Interviewer: The target is enoyl-CoA hydratase from Actinomycetes.

Target sequence: MSYDDLAGLRVLVKNGVATVTLDHPPLNLMDGVLLPSLRGFVNRVRHDADVRVVVFDSADPEFFSAHGDMRYLTDPEALPAATAAAIAAAPEVPVPDDINILEALSSEVRGLPQVTIGKIAGFARGAGNEFLMYLDMRFAAIGRSGQAQPEARMAILPGGGGTVNMARLMGRERALELLLGGELVGAELAERYGLINRALPADEIDDFVDRLARRIAGLRPEVVAAIKSTVENITPKIPQEAYAVENTYLYSLFTEDMVASAHRQLAAGVQTREGERDLESILDRLASS

Starting minibinder: MTVKEIAEKMEEIIESDYSFQKAEREVAILGLFLYKLIDKVEDKKKVKKLYEKIRKLQKKQLNLKTAEEYKKELKKLVKAFEEFLS

Here is the predicted structure of the unmutated complex.
């Protein structure tokens, strides 16, 4: 099965492991190109018997995925267009109309029969981090990774399933701290909070993930399916209505205040490489104005 | 997009089989289109009042439960648009 048509992704399948490298300069934004490509990949790979494990990483030395495209907030045509493109990327897979396309992608990647691994060696914020939170497991490079949900500071909430999922990962108290505080957390705190499986030295993470992925790819498929199903059966499910409630709140916040905030943030350097290195300082500065 | 086209799309939503969530999403997007029009039309004050009615619905939707309830409120909003357009 070929994956060479997926813009912004490099896919290498070897020994049952598909390495999916995000390569969508400048920032791997979850935009109208990358979002459809990810949805296309997920819904194609689920039928690929040659792929047992999927590893997501990034070609960018500083970013896994900076966040969703800020144009989703400033341009009322942008999110509908990206949604249409993502639907077209997997037209045989319906999107329930009471969830949005980011939530659909989150649910679809969680439902993969393959084992999914996030290898995080750069910053992942917003929709970029939401995608990671729906993988089976995540590993992050100490001193290089950072994860955040800054949406509250942008006058919205995480709308791609991050709000509903984070409490499942770490409990109510830590989820509220990260969701409301918007702090960029490094690998060690992410591990402590249960956002990732393991923080690893930056010079060891590649070998660790490669060895783990190869080991899992060598397991009998029916054993992997039995383990994933058994674990899932005792894991609290995210009910479909939880996504619907997340959406109701998200779209209640699509207001002039949100648009004005998004414009001020773009003008201050959000969605530039330099600004994204320290997005939190931009947001701090705008809040004190 | 024009104020007339926004009103027409809201009528389509009322006549649709959309879920509550899809209806409120589509209206929120139409609200952003209307907001962008305020500074581009001669009747700025009247269009701003229409936009404020969309904002009021966005707050009220948090207390609604069904697409039927939402569409009832949306019909009131459409009447305000029709009065502006007449």
């Amino acid at each position: 099965m070929s994956y060479d048509d997926l813009a912004g992704l490099r896919v290498l399948v070897k020994n049952g492991v598909a390495t999916v490298t995000l390569d969508h300069p400048p920032l791997n934004l979850m935009d109208g190109v990358l979002l459809p490509s990810l949805r296309g990949f997920v819904n194609r790979v689920r039928h690929d018997a040659d792929v047992r494990v999927v590893v997501f990483d990034s070609a960018d030395p500083e970013f896994f995925s900076a966040h969703g495209d800020m144009r989703y907030l400033t341009d009322p045509e942008a999110l509908p267009a990206a949604t249409a493109a993502a639907i077209a990327a997997a037209p045989e897979v319906p999107v329930p109309d009471d969830i949005n396309i980011l939530e659909a992608l989150s649910s679809e990647v969680r439902g993969l029969p393959q084992v999914t691994i996030g290898k995080i060696a750069g910053f992942a914020r917003g929709a970029g981090n939401e995608f990671l939170m729906y993988l089976d497991m995540r590993f992050a490079a100490i001193g290089r990774s950072g994860q955040a949900q800054p949406e509250a500071r942008m006058a919205i909430l995480p709308g791609g399933g991050g709000t509903v999922n984070m409490a499942r990962l770490m409990g109510r108290e830590r989820a509220l701290e990260l969701l409301l505080g918007g702090e960029l957390v490094g690998a060690e705190l992410a591990e402590r909070y249960g956002l990732i499986n393991r923080a690893l030295p930056a010079d060891e993470i590649d070998d660790f993930v490669d060895r783990l992925a190869r080991r899992i790819a060598g397991l009998r498929p029916e054993v992997v399916a039995a383990i994933k199903s058994t674990v899932e059966n005792i894991t609290p499910k995210i009910p479909q209505e939880a996504y619907a409630v997340e959406n109701t709140y998200l779209y209640s916040l699509f207001t002039e205040d949100m648009v004005a905030s998004a414009h001020r943030q773009l003008a201050a350097g959000v969605q530039t490489r330099e600004g994204e290195r320290d997005l939190e300082s931009i947001l701090d500065r705008l809040a004190s104005s | 997009m024009t104020v007339k086209e926004i009103a027409e799309k809201m009528e389509e939503i009322i006549e649709s089989d959309y879920s509550f969530q899809k209806a409120e999403r589509e209206v929120a997007i139409l609200g952003l289109f209307l907001y962008k029009l305020i500074d581009k039309v001669e009747d700025k004050k009247k269009v701003k009042k229409l936009y404020e009615k969309i904002r009021k619905l966005q707050k009220k939707q948090l207390n609604l439960k069904t697409a039927e309830e939402y569409k009832k409120e949306l019909k009131k909003l459409v009447k305000a648009f029709e009065e502006f357009l007449s």

Designer: Every structure and every gain, loss or neutral effect here is computed, not measured.

Interviewer: The first round changes the binder's Lys36 to Trp and Gln58 to Asp. Lys36, on helix 2, rests against target Pro76; Gln58, on helix 3, hydrogen-bonds to the target backbone at Tyr251 and Phe254.

Designer: Predicted affinity decreases sharply, so the starting design stays. The variant has no reliable placement. Aspartate may be too short for those bonds and cannot donate to backbone carbonyls, or tryptophan may crowd the target loop.

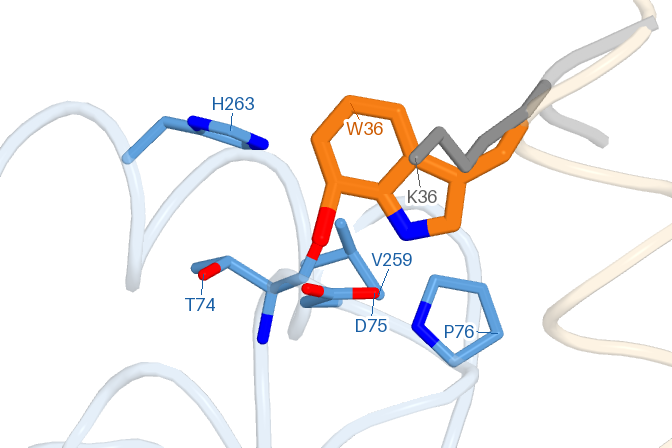
Lys36 to Trp near target Pro76 and Val259, with the old side chain gray, the new one orange and target residues blue. These views use one predicted model apiece and draw its polar contacts as dashes; the text goes by what most predictions agree on, which may be fewer bonds.

Interviewer: What about Arg25 to Leu and Gln61 to Asn? Arg25, on helix 2, bonds to the backbone of target Ile99 and lies against Tyr251. Gln61 only grazes the target.

Designer: The calculation strongly disfavors the pair and finds no convincing bound arrangement. Leucine lacks arginine's reach and hydrogen-bond donors, making it the likelier cause.

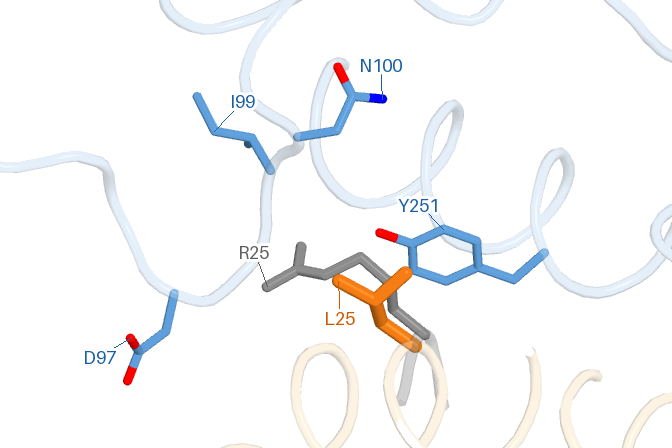
Arg25 to Leu beside target Ile99 and Tyr251.

Interviewer: And Ile14 to Val with Phe33 to His? Ile14, on helix 1, has no lasting target contact; Phe33 touches target Pro76 and Glu77.

Designer: The modelled interface improves, and both changes carry forward. His33 keeps those partners, while binder Ser19 adds contact with target Asp98, and binder Gln21 with Asn247 and Thr248. A polar ring may suit the acidic Glu77 better, though Val14 could contribute too.

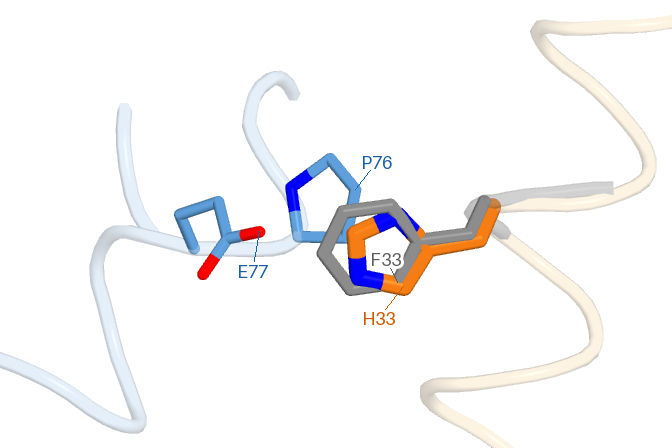
Phe33 to His beside target Pro76 and Glu77.

Interviewer: Next, Gln21 to Leu and His33 to Asn. Gln21 touches target Asp98, Ala244 and Asn247 and hydrogen-bonds to Thr248; His33 sits against Pro76 and Glu77.

Designer: That is expected to hurt badly. Leu21 cannot bond to Thr248, Asn33 loses Glu77, and binder Ser19 lets go of target Asp97 and Asp98. Disrupting these polar contacts is a plausible cause.

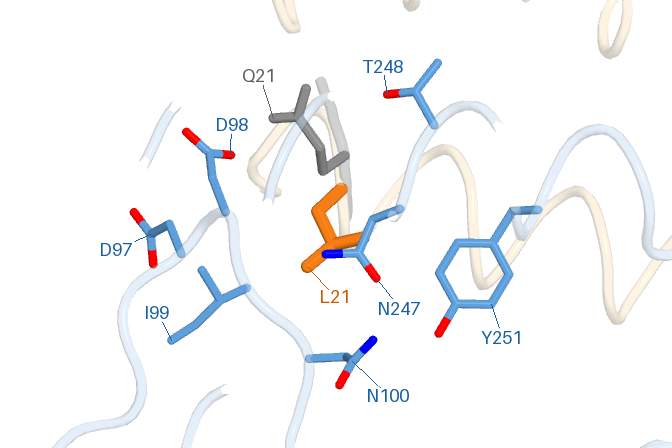
Gln21 to Leu among target Asp98, Ile99, Asn247 and Thr248.

Interviewer: How do Arg25 to Val and Ile29 to Leu fare? In the best design so far, Arg25 leans on target Tyr251, and Ile29 on Pro76 and Pro80.

Designer: Predicted affinity falls steeply, and the binder's placement becomes uncertain. Valine is short and a poorer helix former than arginine, which may matter, as may leucine's different shape against the prolines.

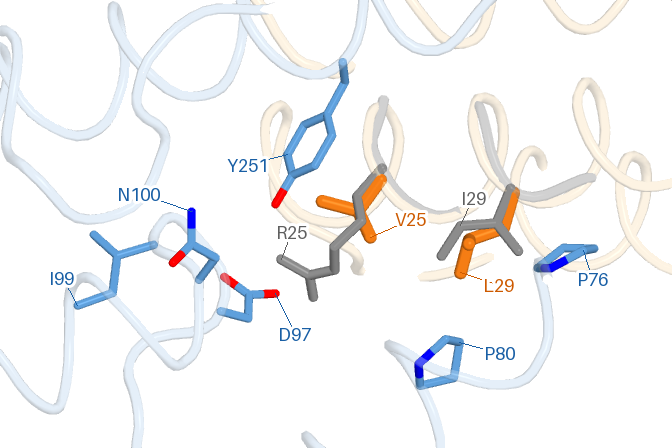
Arg25 to Val and Ile29 to Leu, laid onto the earlier pose near target Pro76, Pro80 and Tyr251.

Interviewer: Suppose Arg25 to Val, beside target Tyr251, comes with Gln21 to Thr, replacing a side chain that bonds to target Thr248.

Designer: The modelled interface deteriorates greatly. Val25 still reaches Tyr251, but Thr21 keeps only target Asp98. Two short, branched side chains probably fill this region poorly, though their effects cannot be separated.

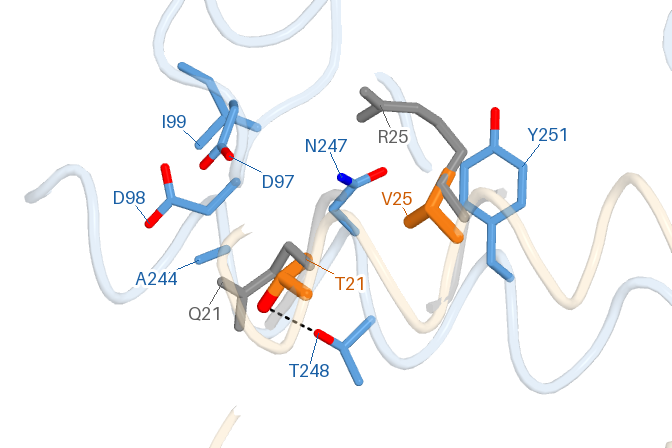
Gln21 to Thr and Arg25 to Val near target Asp98, Thr248 and Tyr251.

Interviewer: Then Gln21 to Phe and Lys22 to His? Gln21 spans target Asp98 and the helix bearing Thr248, while Lys22 touches target Asp97.

Designer: These are heavily disfavored, with no dependable docking. A rigid, nonpolar ring may fit this polar site badly, and histidine largely gives up the positive charge beside Asp97.

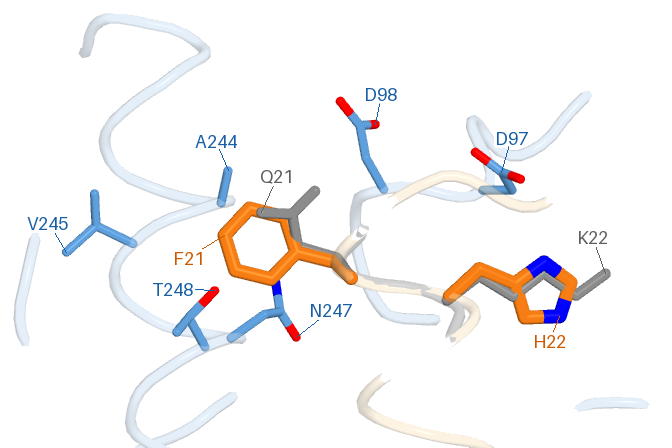
Gln21 to Phe and Lys22 to His, laid onto the earlier pose near target Asp97, Asp98 and Ala244.

Interviewer: What of Ser19 to Arg with Gln21 to Gly? Ser19, in a loop, hydrogen-bonds to target Asp97, and Gln21 to target Thr248.

Designer: Predicted affinity is about unchanged, so neither is kept. Gly21 makes little contact, but Arg19 forms a salt bridge with target Asp98, and binder Lys22 gains a backbone bond to Asp97. Those gains may offset the lost bonds.

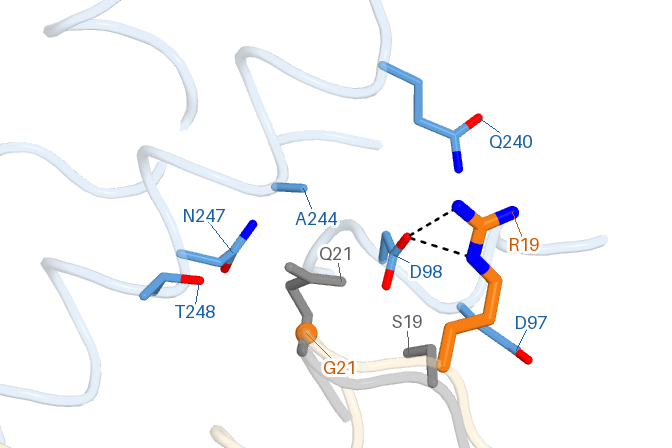
Ser19 to Arg and Gln21 to Gly near target Asp97, Asp98 and Thr248.

Interviewer: Now Ser19 to Asn and Leu62 to Trp. Ser19 holds target Asp97; Leu62, on helix 3, meets target Thr248, Tyr249 and Ser252.

Designer: There is a large decrease in predicted affinity, and no trustworthy complex emerges. Tryptophan may be too bulky against the target helix, or asparagine may upset serine's bonding geometry.

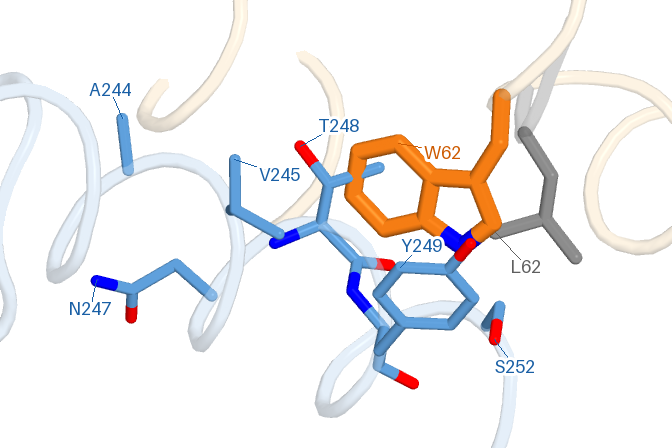
Leu62 to Trp, laid onto the earlier pose near target Thr248, Tyr249 and Ser252.

Interviewer: And Glu24 to Thr with Lys36 to Met? Glu24 bonds to target Thr248 and touches Tyr251; Lys36 rests on target Pro76.

Designer: Predicted affinity increases, making this the best design so far. Met36 touches both Pro76 and target Val259, and binder Phe20 meets Thr248, although positions 21 and 24 lose their bonds to it. Flexible, nonpolar methionine plausibly suits the proline and valine, but this round does not isolate it.

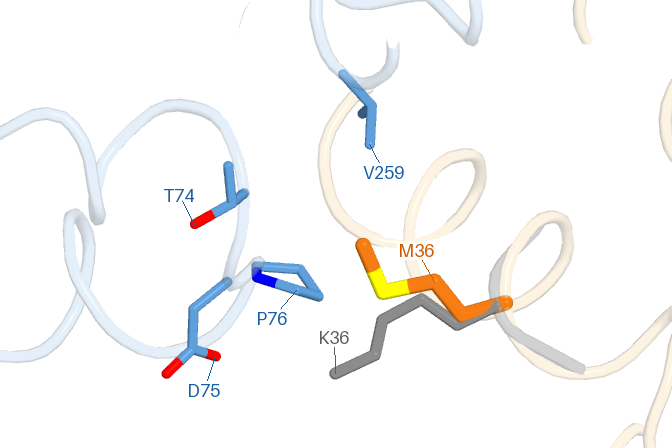
Lys36 to Met beside target Pro76 and Val259.

Interviewer: How about Lys22 to Arg and Arg55 to Lys? Lys22 touches target Asp97; Arg55, on helix 3, touches target Thr255 and forms a salt bridge with Glu256.

Designer: The calculation is essentially indifferent, and neither carries forward. Those contacts all survive, suggesting that either positive side chain serves beside these acids.

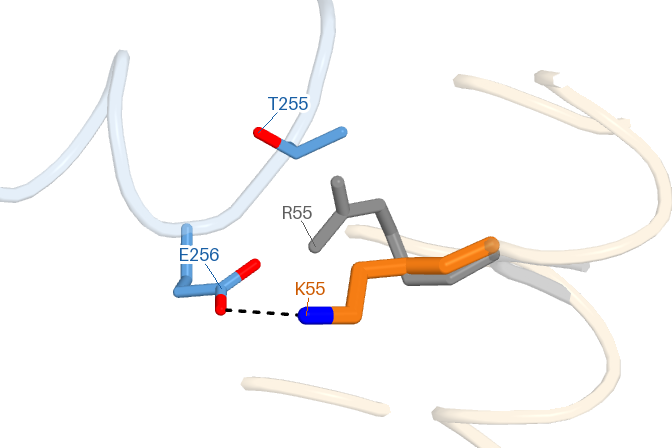
Arg55 to Lys beside target Thr255 and Glu256.

Interviewer: Next come Asp17 to Glu and Leu62 to Asp. Asp17, in a loop, just brushes target Asp97; Leu62 lies against target Tyr249 and Ser252.

Designer: Predicted affinity holds roughly level, so both are set aside. Glu17 stays peripheral and Asp62 keeps only Tyr249, while binder Arg25 gains bonds to the target backbone at Asp97 and Ile99. Position 62 apparently need not be hydrophobic.

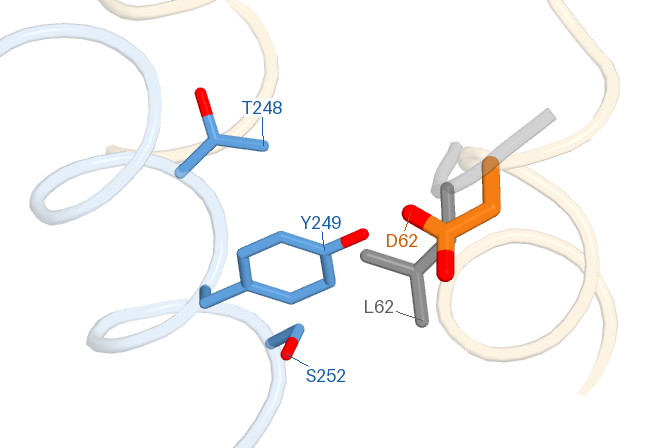
Leu62 to Asp near target Tyr249 and Ser252.

Interviewer: What happens with Gln21 to Asn and Thr24 to Glu? Gln21 now touches target Asp98 and Ala244, and Thr24 scarcely reaches target Tyr251.

Designer: The pair is expected to help, and both are kept. Asn21 hydrogen-bonds to target Thr248 and the Ala244 backbone, while the restored Glu24 regains its Thr248 bond and Tyr251 contact. The shorter amide seems well placed to share Thr248 with glutamate. This also hints that Met36 drove the earlier gain.

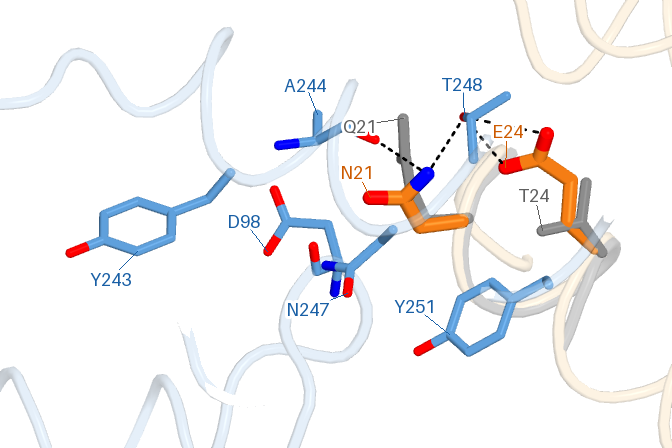
Gln21 to Asn and Thr24 to Glu near target Ala244, Thr248 and Tyr251.

Interviewer: And Lys22 to Leu with Ala28 to Gln? Lys22 adjoins target Asp97, and Ala28, on helix 2, sits against target Tyr251 and Phe254.

Designer: The modelled interface deteriorates severely, leaving no credible placement. Glutamine may not fit against those aromatic rings, and losing the charge near Asp97 could add to the cost.

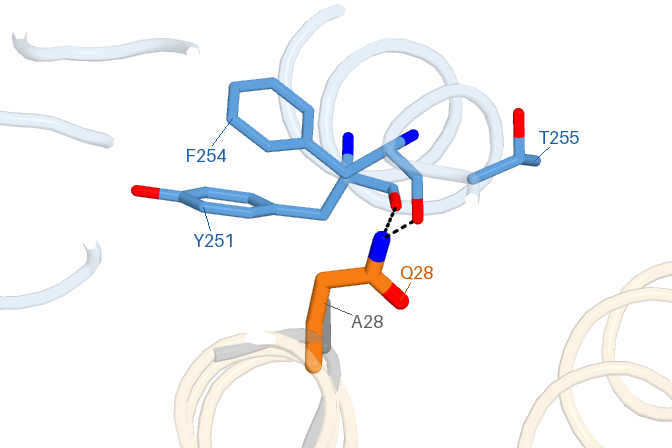
Ala28 to Gln beside target Tyr251 and Phe254.

Interviewer: What about Ser19 to Arg with Tyr51 to Ser? Ser19 bonds to target Asp97; Tyr51, on helix 3, bonds to the side chain and backbone of target Glu256.

Designer: Predicted affinity hardly moves, and neither is adopted. Ser51 nearly loses Glu256, while Arg19 again pairs with target Asp98. Either that salt bridge compensates, or the tyrosine contributes less than its contacts suggest.

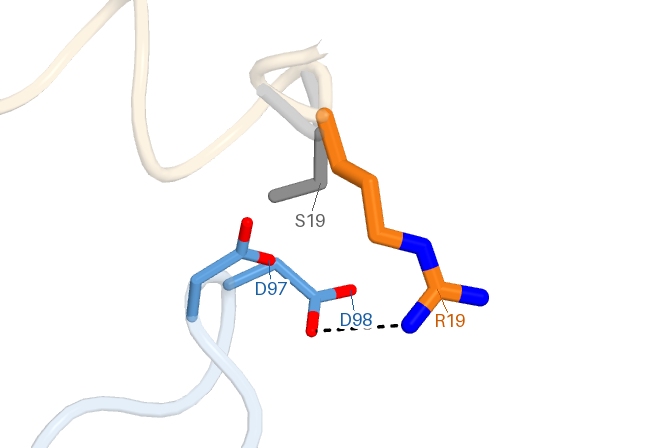
Ser19 to Arg beside target Asp97 and Asp98.

Interviewer: Which design comes out best overall?

Designer: The one carrying Ile14 to Val, Gln21 to Asn, Phe33 to His and Lys36 to Met, with predicted affinity far above the start.

Its sequence: MTVKEIAEKMEEIVESDYSFNKAEREVAILGLHLYMLIDKVEDKKKVKKLYEKIRKLQKKQLNLKTAEEYKKELKKLVKAFEEFLS

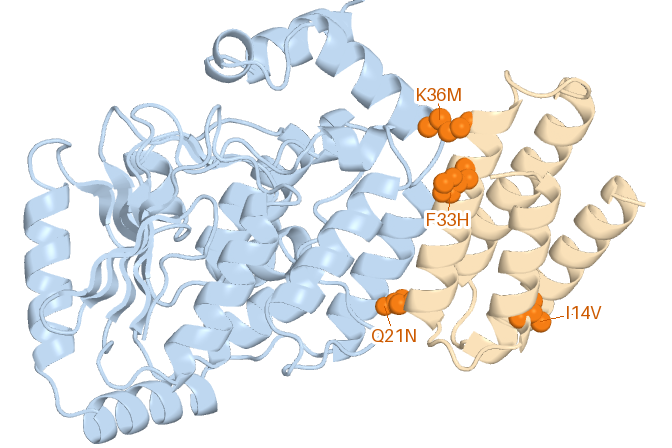
The final complex, with the target pale blue, the binder pale orange and side chains that differ from the start as orange spheres.

Interviewer: So what does this target want from a binder?

Designer: The predictions favor a helix 2 that is polar at one end and more hydrophobic further along. Binder Asn21 and Glu24 bond to target Thr248, while Ser19 and a positive residue at 22 meet the target's acidic Asp97 and Asp98 loop. Binder Arg25 and a small Ala28 lie against target Tyr251. Binder Ile29, Leu32 and Met36 surround target Pro76, with His33 beside target Glu77. On helix 3, Gln58 bonds to the target backbone, and a positive residue at 55 pairs with target Glu256.

Because changes come in pairs, individual blame is tentative. Still, the predictions argue against leucine or valine at binder position 25, leucine, threonine or phenylalanine at 21, glutamine at 28, aspartate at 58, and tryptophan at 36 or 62.